Nanobody variants against a MIP18 family-like protein

The target is a MIP18 family-like domain-containing protein from Spirochaetota: MASNYTEQELLDMLRTVEDPELGYSIVDLGLVYRAEQQGEWIEVDFTLTSPGCPIGEQIRTDIVLTLREKTGRNTIKASIVWDPMWTPDRASDEVRLDLGYPIW

The starting binder is a nanobody: ELQLVESGGGLVQAGGSLTVSCAASGFTFRVLLMGWSRQAPGKERELVAGILVTEFIYYADTVKGRFTISRDNAKNTLYLQMNSLKPEDTAMYYCARTESRGRRGSDDKKYWGQGTQVTVSG

A model of the two together, with the target as the first chain:
Amino acid sequence: MASNYTEQELLDMLRTVEDPELGYSIVDLGLVYRAEQQGEWIEVDFTLTSPGCPIGEQIRTDIVLTLREKTGRNTIKASIVWDPMWTPDRASDEVRLDLGYPIW
Amino acid sequence: ELQLVESGGGLVQAGGSLTVSCAASGFTFRVLLMGWSRQAPGKERELVAGILVTEFIYYADTVKGRFTISRDNAKNTLYLQMNSLKPEDTAMYYCARTESRGRRGSDDKKYWGQGTQVTVSG
């Protein structure tokens, strides 16, 4: 329970969190910019596919709840960041193929 | 089945403006992505502009600042406003759309139209 988690372990935990409009994992979309454990805190920096969306708070809540459930820790901080701005180039090959980006 | 029909192409002088439209008709699922590509004679098809369901908009570098993608959801129509047109913008312009068929991306379906010709002289 009180393990230190690697970045990859945190990303694997977060893979179940989805962007509710696109229906893809936020990890597979490339929306998670940082996931790391800093002492007792787990910190996640994530972005959205566009700014000003109320979906951001839903995703933040889903991240916090998912990590609390999977790690047993309450010390989770998830922050929305905008630099760099997201583009679909950050998504996995599978997601890009399914969307048809950049070529139809 | 969904059909996409482009219109509004034509001949225009260099420096001029033109708007092309893409009307969608038929049964639709949830739209994930809409966009425009183009193909000039002897060239490969290239991306022009796209818009995601989340309202993220992207443009090819060659058209940034000159072209504007927009949509009218009530009319189920996608637009491309093209300003400051150059002879190298001459191409067949295609609209495209990706719709969700379910939660998995492998079920998504892609659609595109027959194209509309834009010719820029001068």

Residues are numbered sequentially along each chain, not by an antibody scheme. The site on the target comprises the loop from Glu18 to Ser25, the pair Thr49 and Ser50, the stretch from Trp86 to Pro88, and the helical residues Leu97 to Leu99 with the tail that follows them to Trp104. All structures and binding outcomes here are computational estimates, and none has been measured.

Each round mutates the current lead, initially the starting nanobody. Round 1 makes T54D in CDR2, where Thr54 touches target Glu21 and Leu22 and hydrogen-bonds to target Thr49 and, through its backbone, Ser50. The mutation is predicted to be strongly deleterious. No reliable binding mode emerges, perhaps because a carboxylate is costly to bury near the target's acidic Glu21.

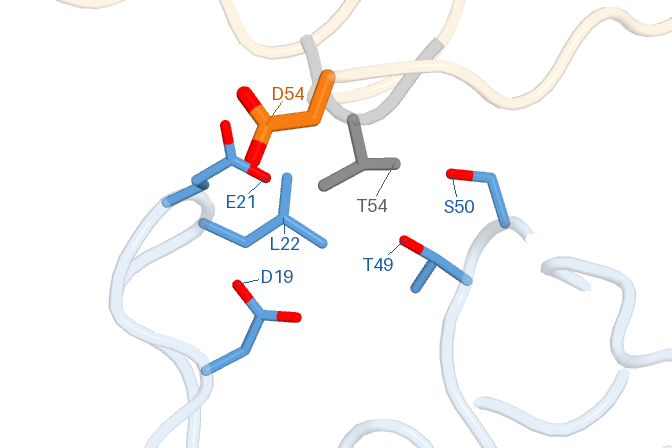
T54D overlaid on the earlier pose, with the old side chain gray, the new one orange, and target residues including Glu21, Thr49 and Ser50 blue. Each close-up shows one of several predicted models, with close polar atoms joined by dashes; the discussion ignores those that don't recur across predictions.

Round 2 tests G105K in CDR3, at a glycine that only grazes target Tyr24 and Asp98. A large deleterious effect is predicted. The variant cannot be placed with confidence, which suggests that crowding outweighs any attraction between lysine and target Asp98.

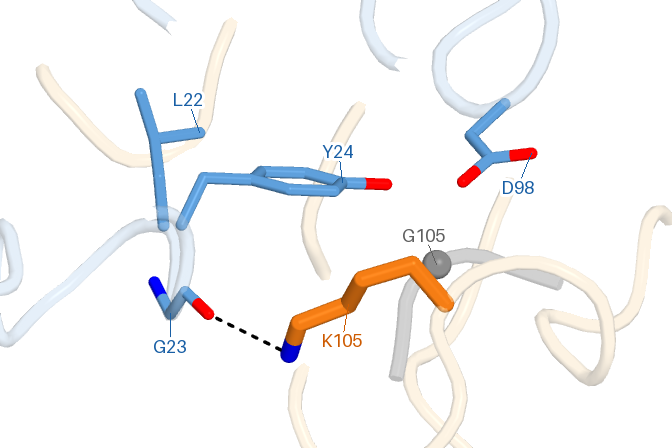
G105K beside target Leu22, Gly23, Tyr24 and Asp98.

Round 3 gives the same glycine an aromatic ring, G105Y. This too is predicted to be strongly deleterious, and the complex is again uncertain. Since two dissimilar side chains fare alike, the loop may need glycine's small size or backbone freedom.

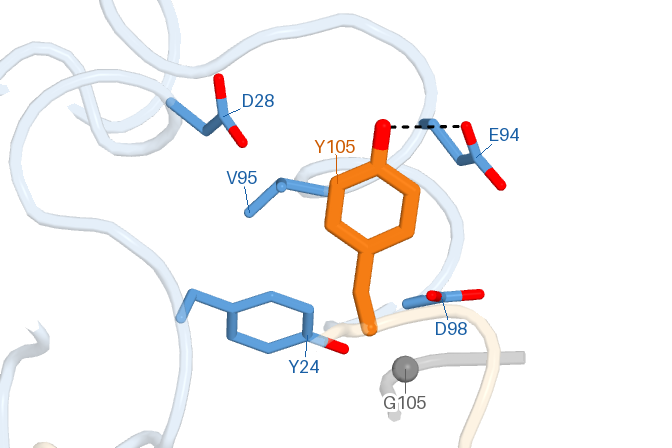
G105Y near target Tyr24, Val95 and Asp98.

Round 4 makes F56Y in CDR2, where Phe56 rests against target Thr49, Trp86, Thr87 and Pro88. The mutation is predicted to be beneficial, and this variant becomes the current lead. Tyr56 keeps all of those partners except Thr49. Its hydroxyl may suit a partly exposed edge, but no new hydrogen bond appears, and the contacts alone do not explain the gain.

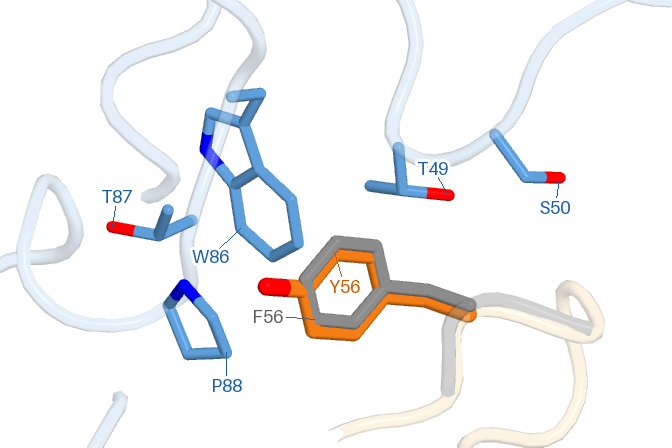
F56Y with target Thr49, Trp86, Thr87 and Pro88.

Round 5 tests T98A in CDR3. Binder Thr98 lies against target Leu99 and hydrogen-bonds to its backbone. Alanine is predicted to be deleterious. The model settles on no clear arrangement, plausibly because the bonding hydroxyl is gone.

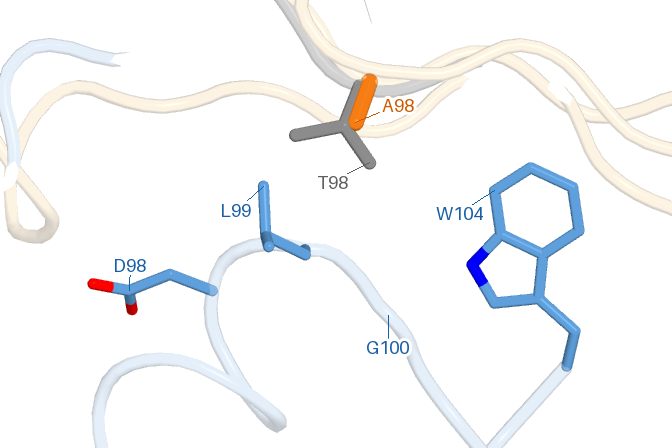
T98A near target Asp98, Leu99, Gly100 and Trp104.

In round 6, L32D replaces a CDR1 leucine that contacts target Leu99. The predicted effect is strongly deleterious, with no dependable complex. Placing a charge against the target leucine probably sacrifices hydrophobic contact and strips water from the carboxylate without compensation.

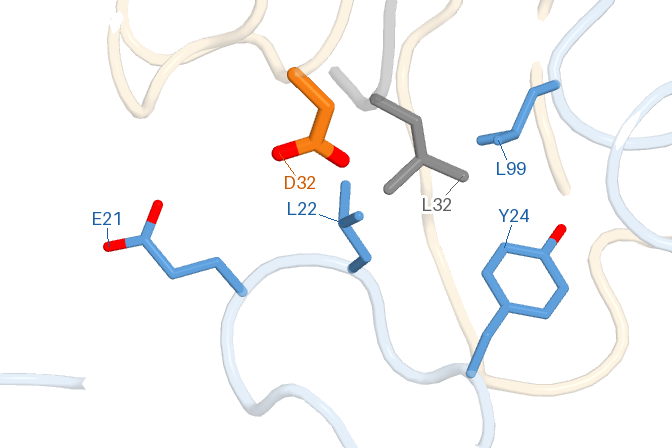
L32D among target Glu21, Leu22, Tyr24 and Leu99.

Round 7 makes L33Y at the neighboring binder leucine, which also touches target Leu99 in the current lead. Tyrosine is predicted to be highly deleterious. The nanobody's position becomes uncertain, and the rigid ring may fit poorly in a space suited to leucine.

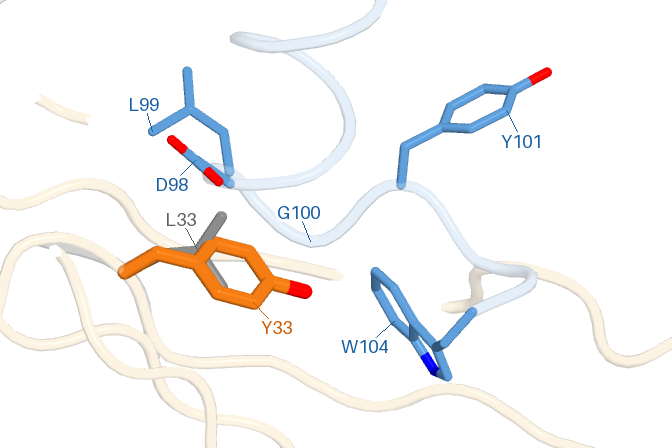
L33Y beside target Leu99, Gly100, Tyr101 and Trp104.

Round 8 tests Y56N, replacing the binder ring that lies along target Trp86, Thr87 and Pro88. This is predicted to be strongly deleterious and yields no trustworthy structure. Both phenylalanine and tyrosine serve here, so the patch probably needs a broad aromatic surface that asparagine lacks.

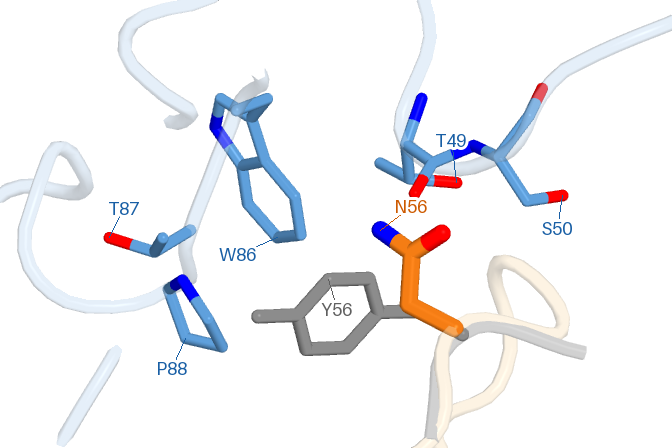
Y56N overlaid on the earlier pose, with target Trp86, Thr87 and Pro88.

Round 9 makes D108W in CDR3, where Asp108 hydrogen-bonds to target Tyr24. The prediction is for a large deleterious effect. No binding mode is well defined, possibly because the indole is too bulky for this part of the loop.

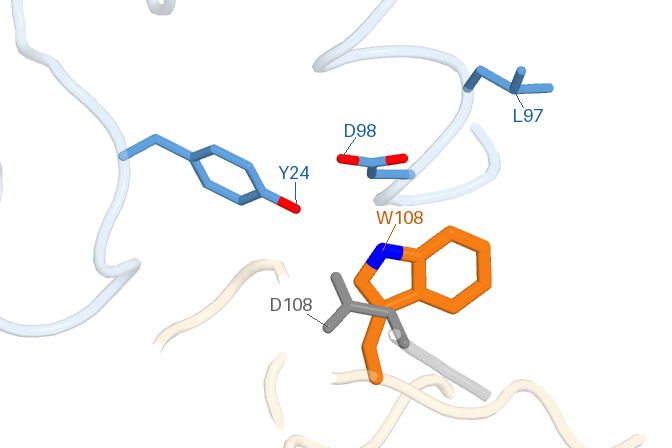
D108W near target Tyr24, Leu97 and Asp98.

Round 10 tests A96F at the base of CDR3. Binder Ala96 touches target Trp104 in the starting design but has no consistent partner in the current lead. Phenylalanine is predicted to be strongly deleterious. With no reliable complex to inspect, one can only infer that the ring crowds the target's tail or disturbs the nanobody's own loop.

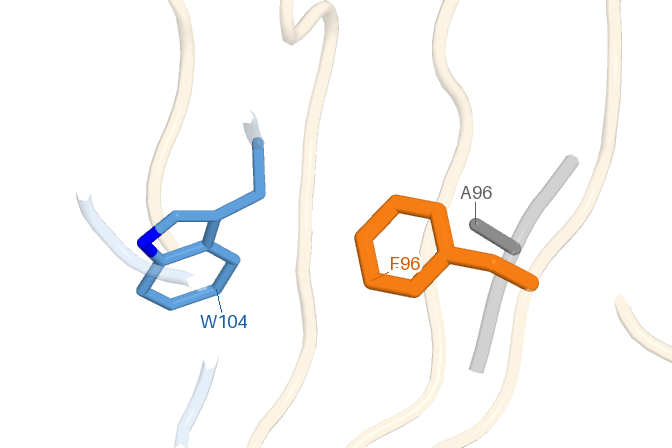
A96F with target Trp104.

In round 11, D107G removes a CDR3 side chain that makes no lasting contact with the target. The mutation is predicted to be beneficial and joins F56Y in the current lead. Gly107 has no regular partner either, but binder Thr98 gains a hydrogen bond to target Trp104. The effect is probably indirect: glycine may let the loop adjust, and losing a negative charge may ease the approach to an acidic target.

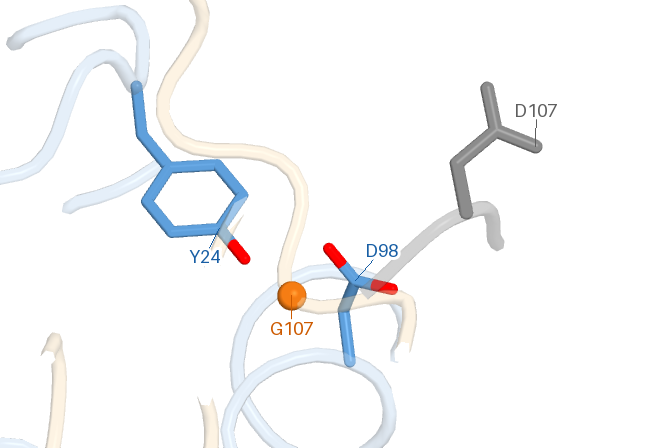
D107G, with the old binder overlaid on the new pose, near target Tyr24 and Asp98.

Round 12 makes D108A. In the current lead, binder Asp108 only brushes target Asp98. Alanine is predicted to be beneficial and is carried forward. Ala108 sits against target Asp98 and hydrogen-bonds to it through its own backbone. Relief of charge repulsion probably lets the loop draw closer. Tryptophan also removes the charge, so small size seems to matter too, although that comparison involves an earlier lead.

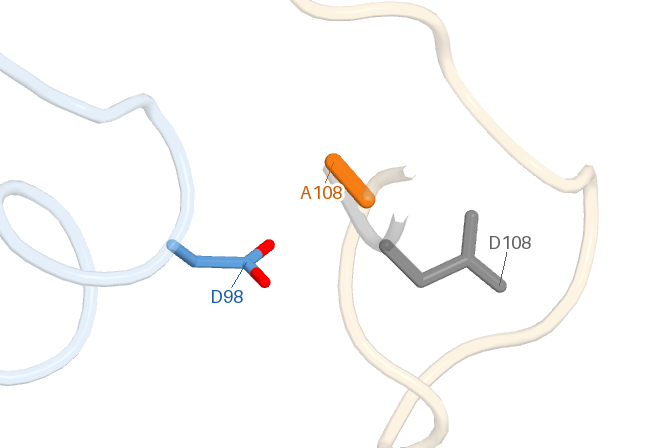
D108A beside target Asp98.

Round 13 repeats L33Y in the new background, where binder Leu33 contacts target Leu99 and Tyr101. It is again predicted to be strongly deleterious. Tyr33 touches target Leu99 and Gly100, and binder Tyr58 and Thr98 gain hydrogen bonds to the target backbone. However, binder Leu32, Tyr56 and Tyr58 lose contact with target Leu99, Thr87 and Pro102, respectively. The ring appears to shift the interface at a cost the new bonds do not repay.

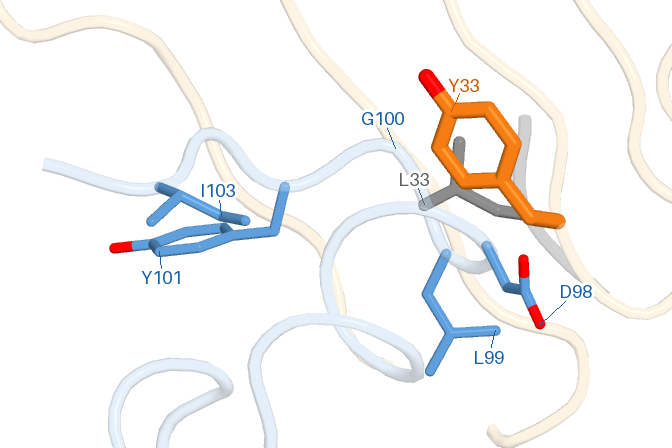
L33Y with target Leu99, Gly100, Tyr101 and Ile103.

Round 14 tests T98V, swapping a methyl for the binder hydroxyl that bonds to the backbone of target Leu99. The mutation is predicted to be highly deleterious. Val98 still touches that leucine, but the hydrogen bond disappears, binder Leu33 parts from target Leu99 and Tyr101, and binder Tyr58 loses its packing against target Pro102. Taken with T98A, this suggests that threonine's hydroxyl is needed as well as its shape.

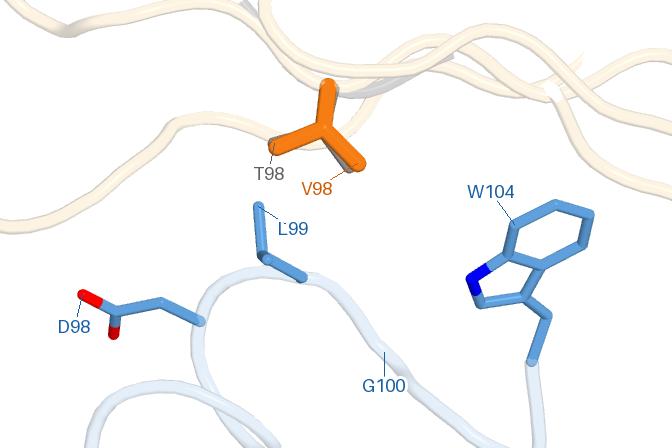
T98V near target Asp98, Leu99, Gly100 and Trp104.

Round 15 makes K110V in CDR3. Binder Lys110 hydrogen-bonds to the backbone of target Leu97 and leans on target Trp104. Valine is predicted to be deleterious. It makes only glancing contact with target Leu99 and Gly100, although binder Leu33 picks up target Ile103. The loss probably reflects valine's short reach and lack of an amino group.

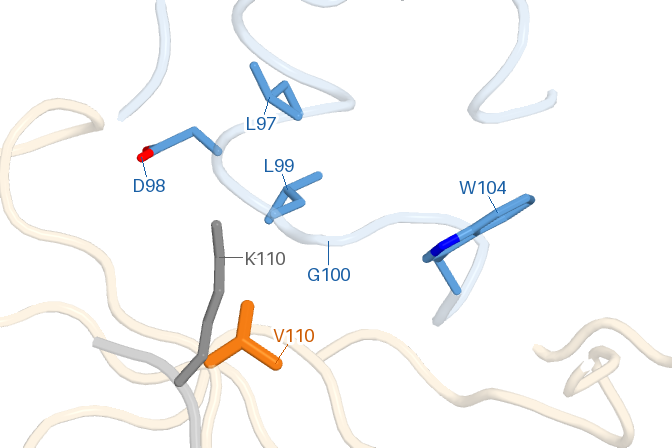
K110V with target Leu97, Leu99, Gly100 and Trp104.

Round 16 replaces the same lysine with a somewhat larger branched residue, K110I. The predicted effect is likewise deleterious. Ile110 holds no stable contact, binder Leu33 trades target Leu99 for Ile103, and binder Arg104 loses its packing against target Glu18. Extra hydrophobic bulk apparently cannot replace lysine's length and hydrogen bond.

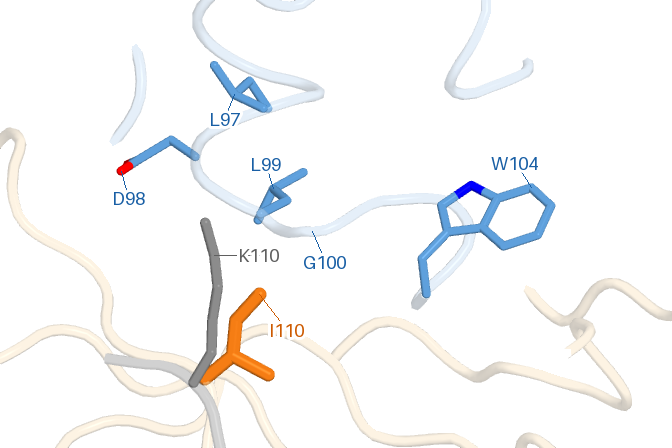
K110I with target Leu97, Leu99, Gly100 and Trp104.

The best design overall is F56Y+D107G+D108A, which is predicted to bind far better than the start, with moderate confidence in its modelled interface: ELQLVESGGGLVQAGGSLTVSCAASGFTFRVLLMGWSRQAPGKERELVAGILVTEYIYYADTVKGRFTISRDNAKNTLYLQMNSLKPEDTAMYYCARTESRGRRGSGAKKYWGQGTQVTVSG

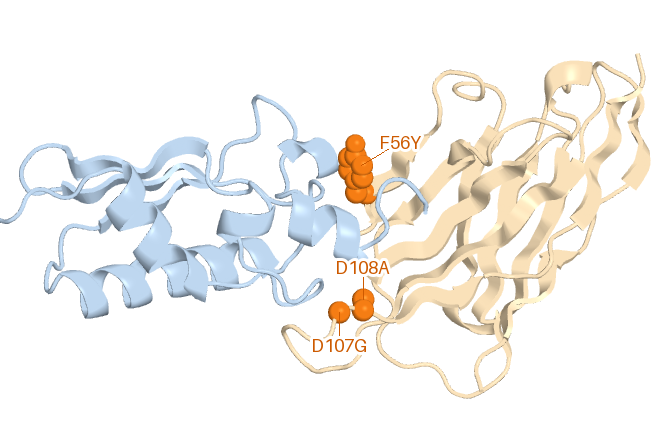
The whole final complex, with the target pale blue, the binder pale orange, and the side chains of F56Y+D107G+D108A as orange spheres.

The predictions favor a binder that surrounds target Leu99 with leucines at positions 32 and 33 and bonds to the nearby target backbone through the hydroxyl of Thr98 and the long side chain of Lys110. In CDR2, they favor threonine at 54, beside target Thr49 and Ser50, and an aromatic residue at 56, preferably tyrosine, against target Trp86 to Pro88. In CDR3, they favor small, uncharged residues at 96, 105, 107 and 108. Binder Arg30, Leu47, Leu52, Val53, Tyr58, Arg104 and Trp112 also contact the target in the model, but their preferences are untested. The predictions argue against acidic residues at binder positions 32, 54, 107 and 108, added bulk at 33, 96, 105 and 108, and nonpolar replacements that give up the hydrogen bonds at 98 and 110.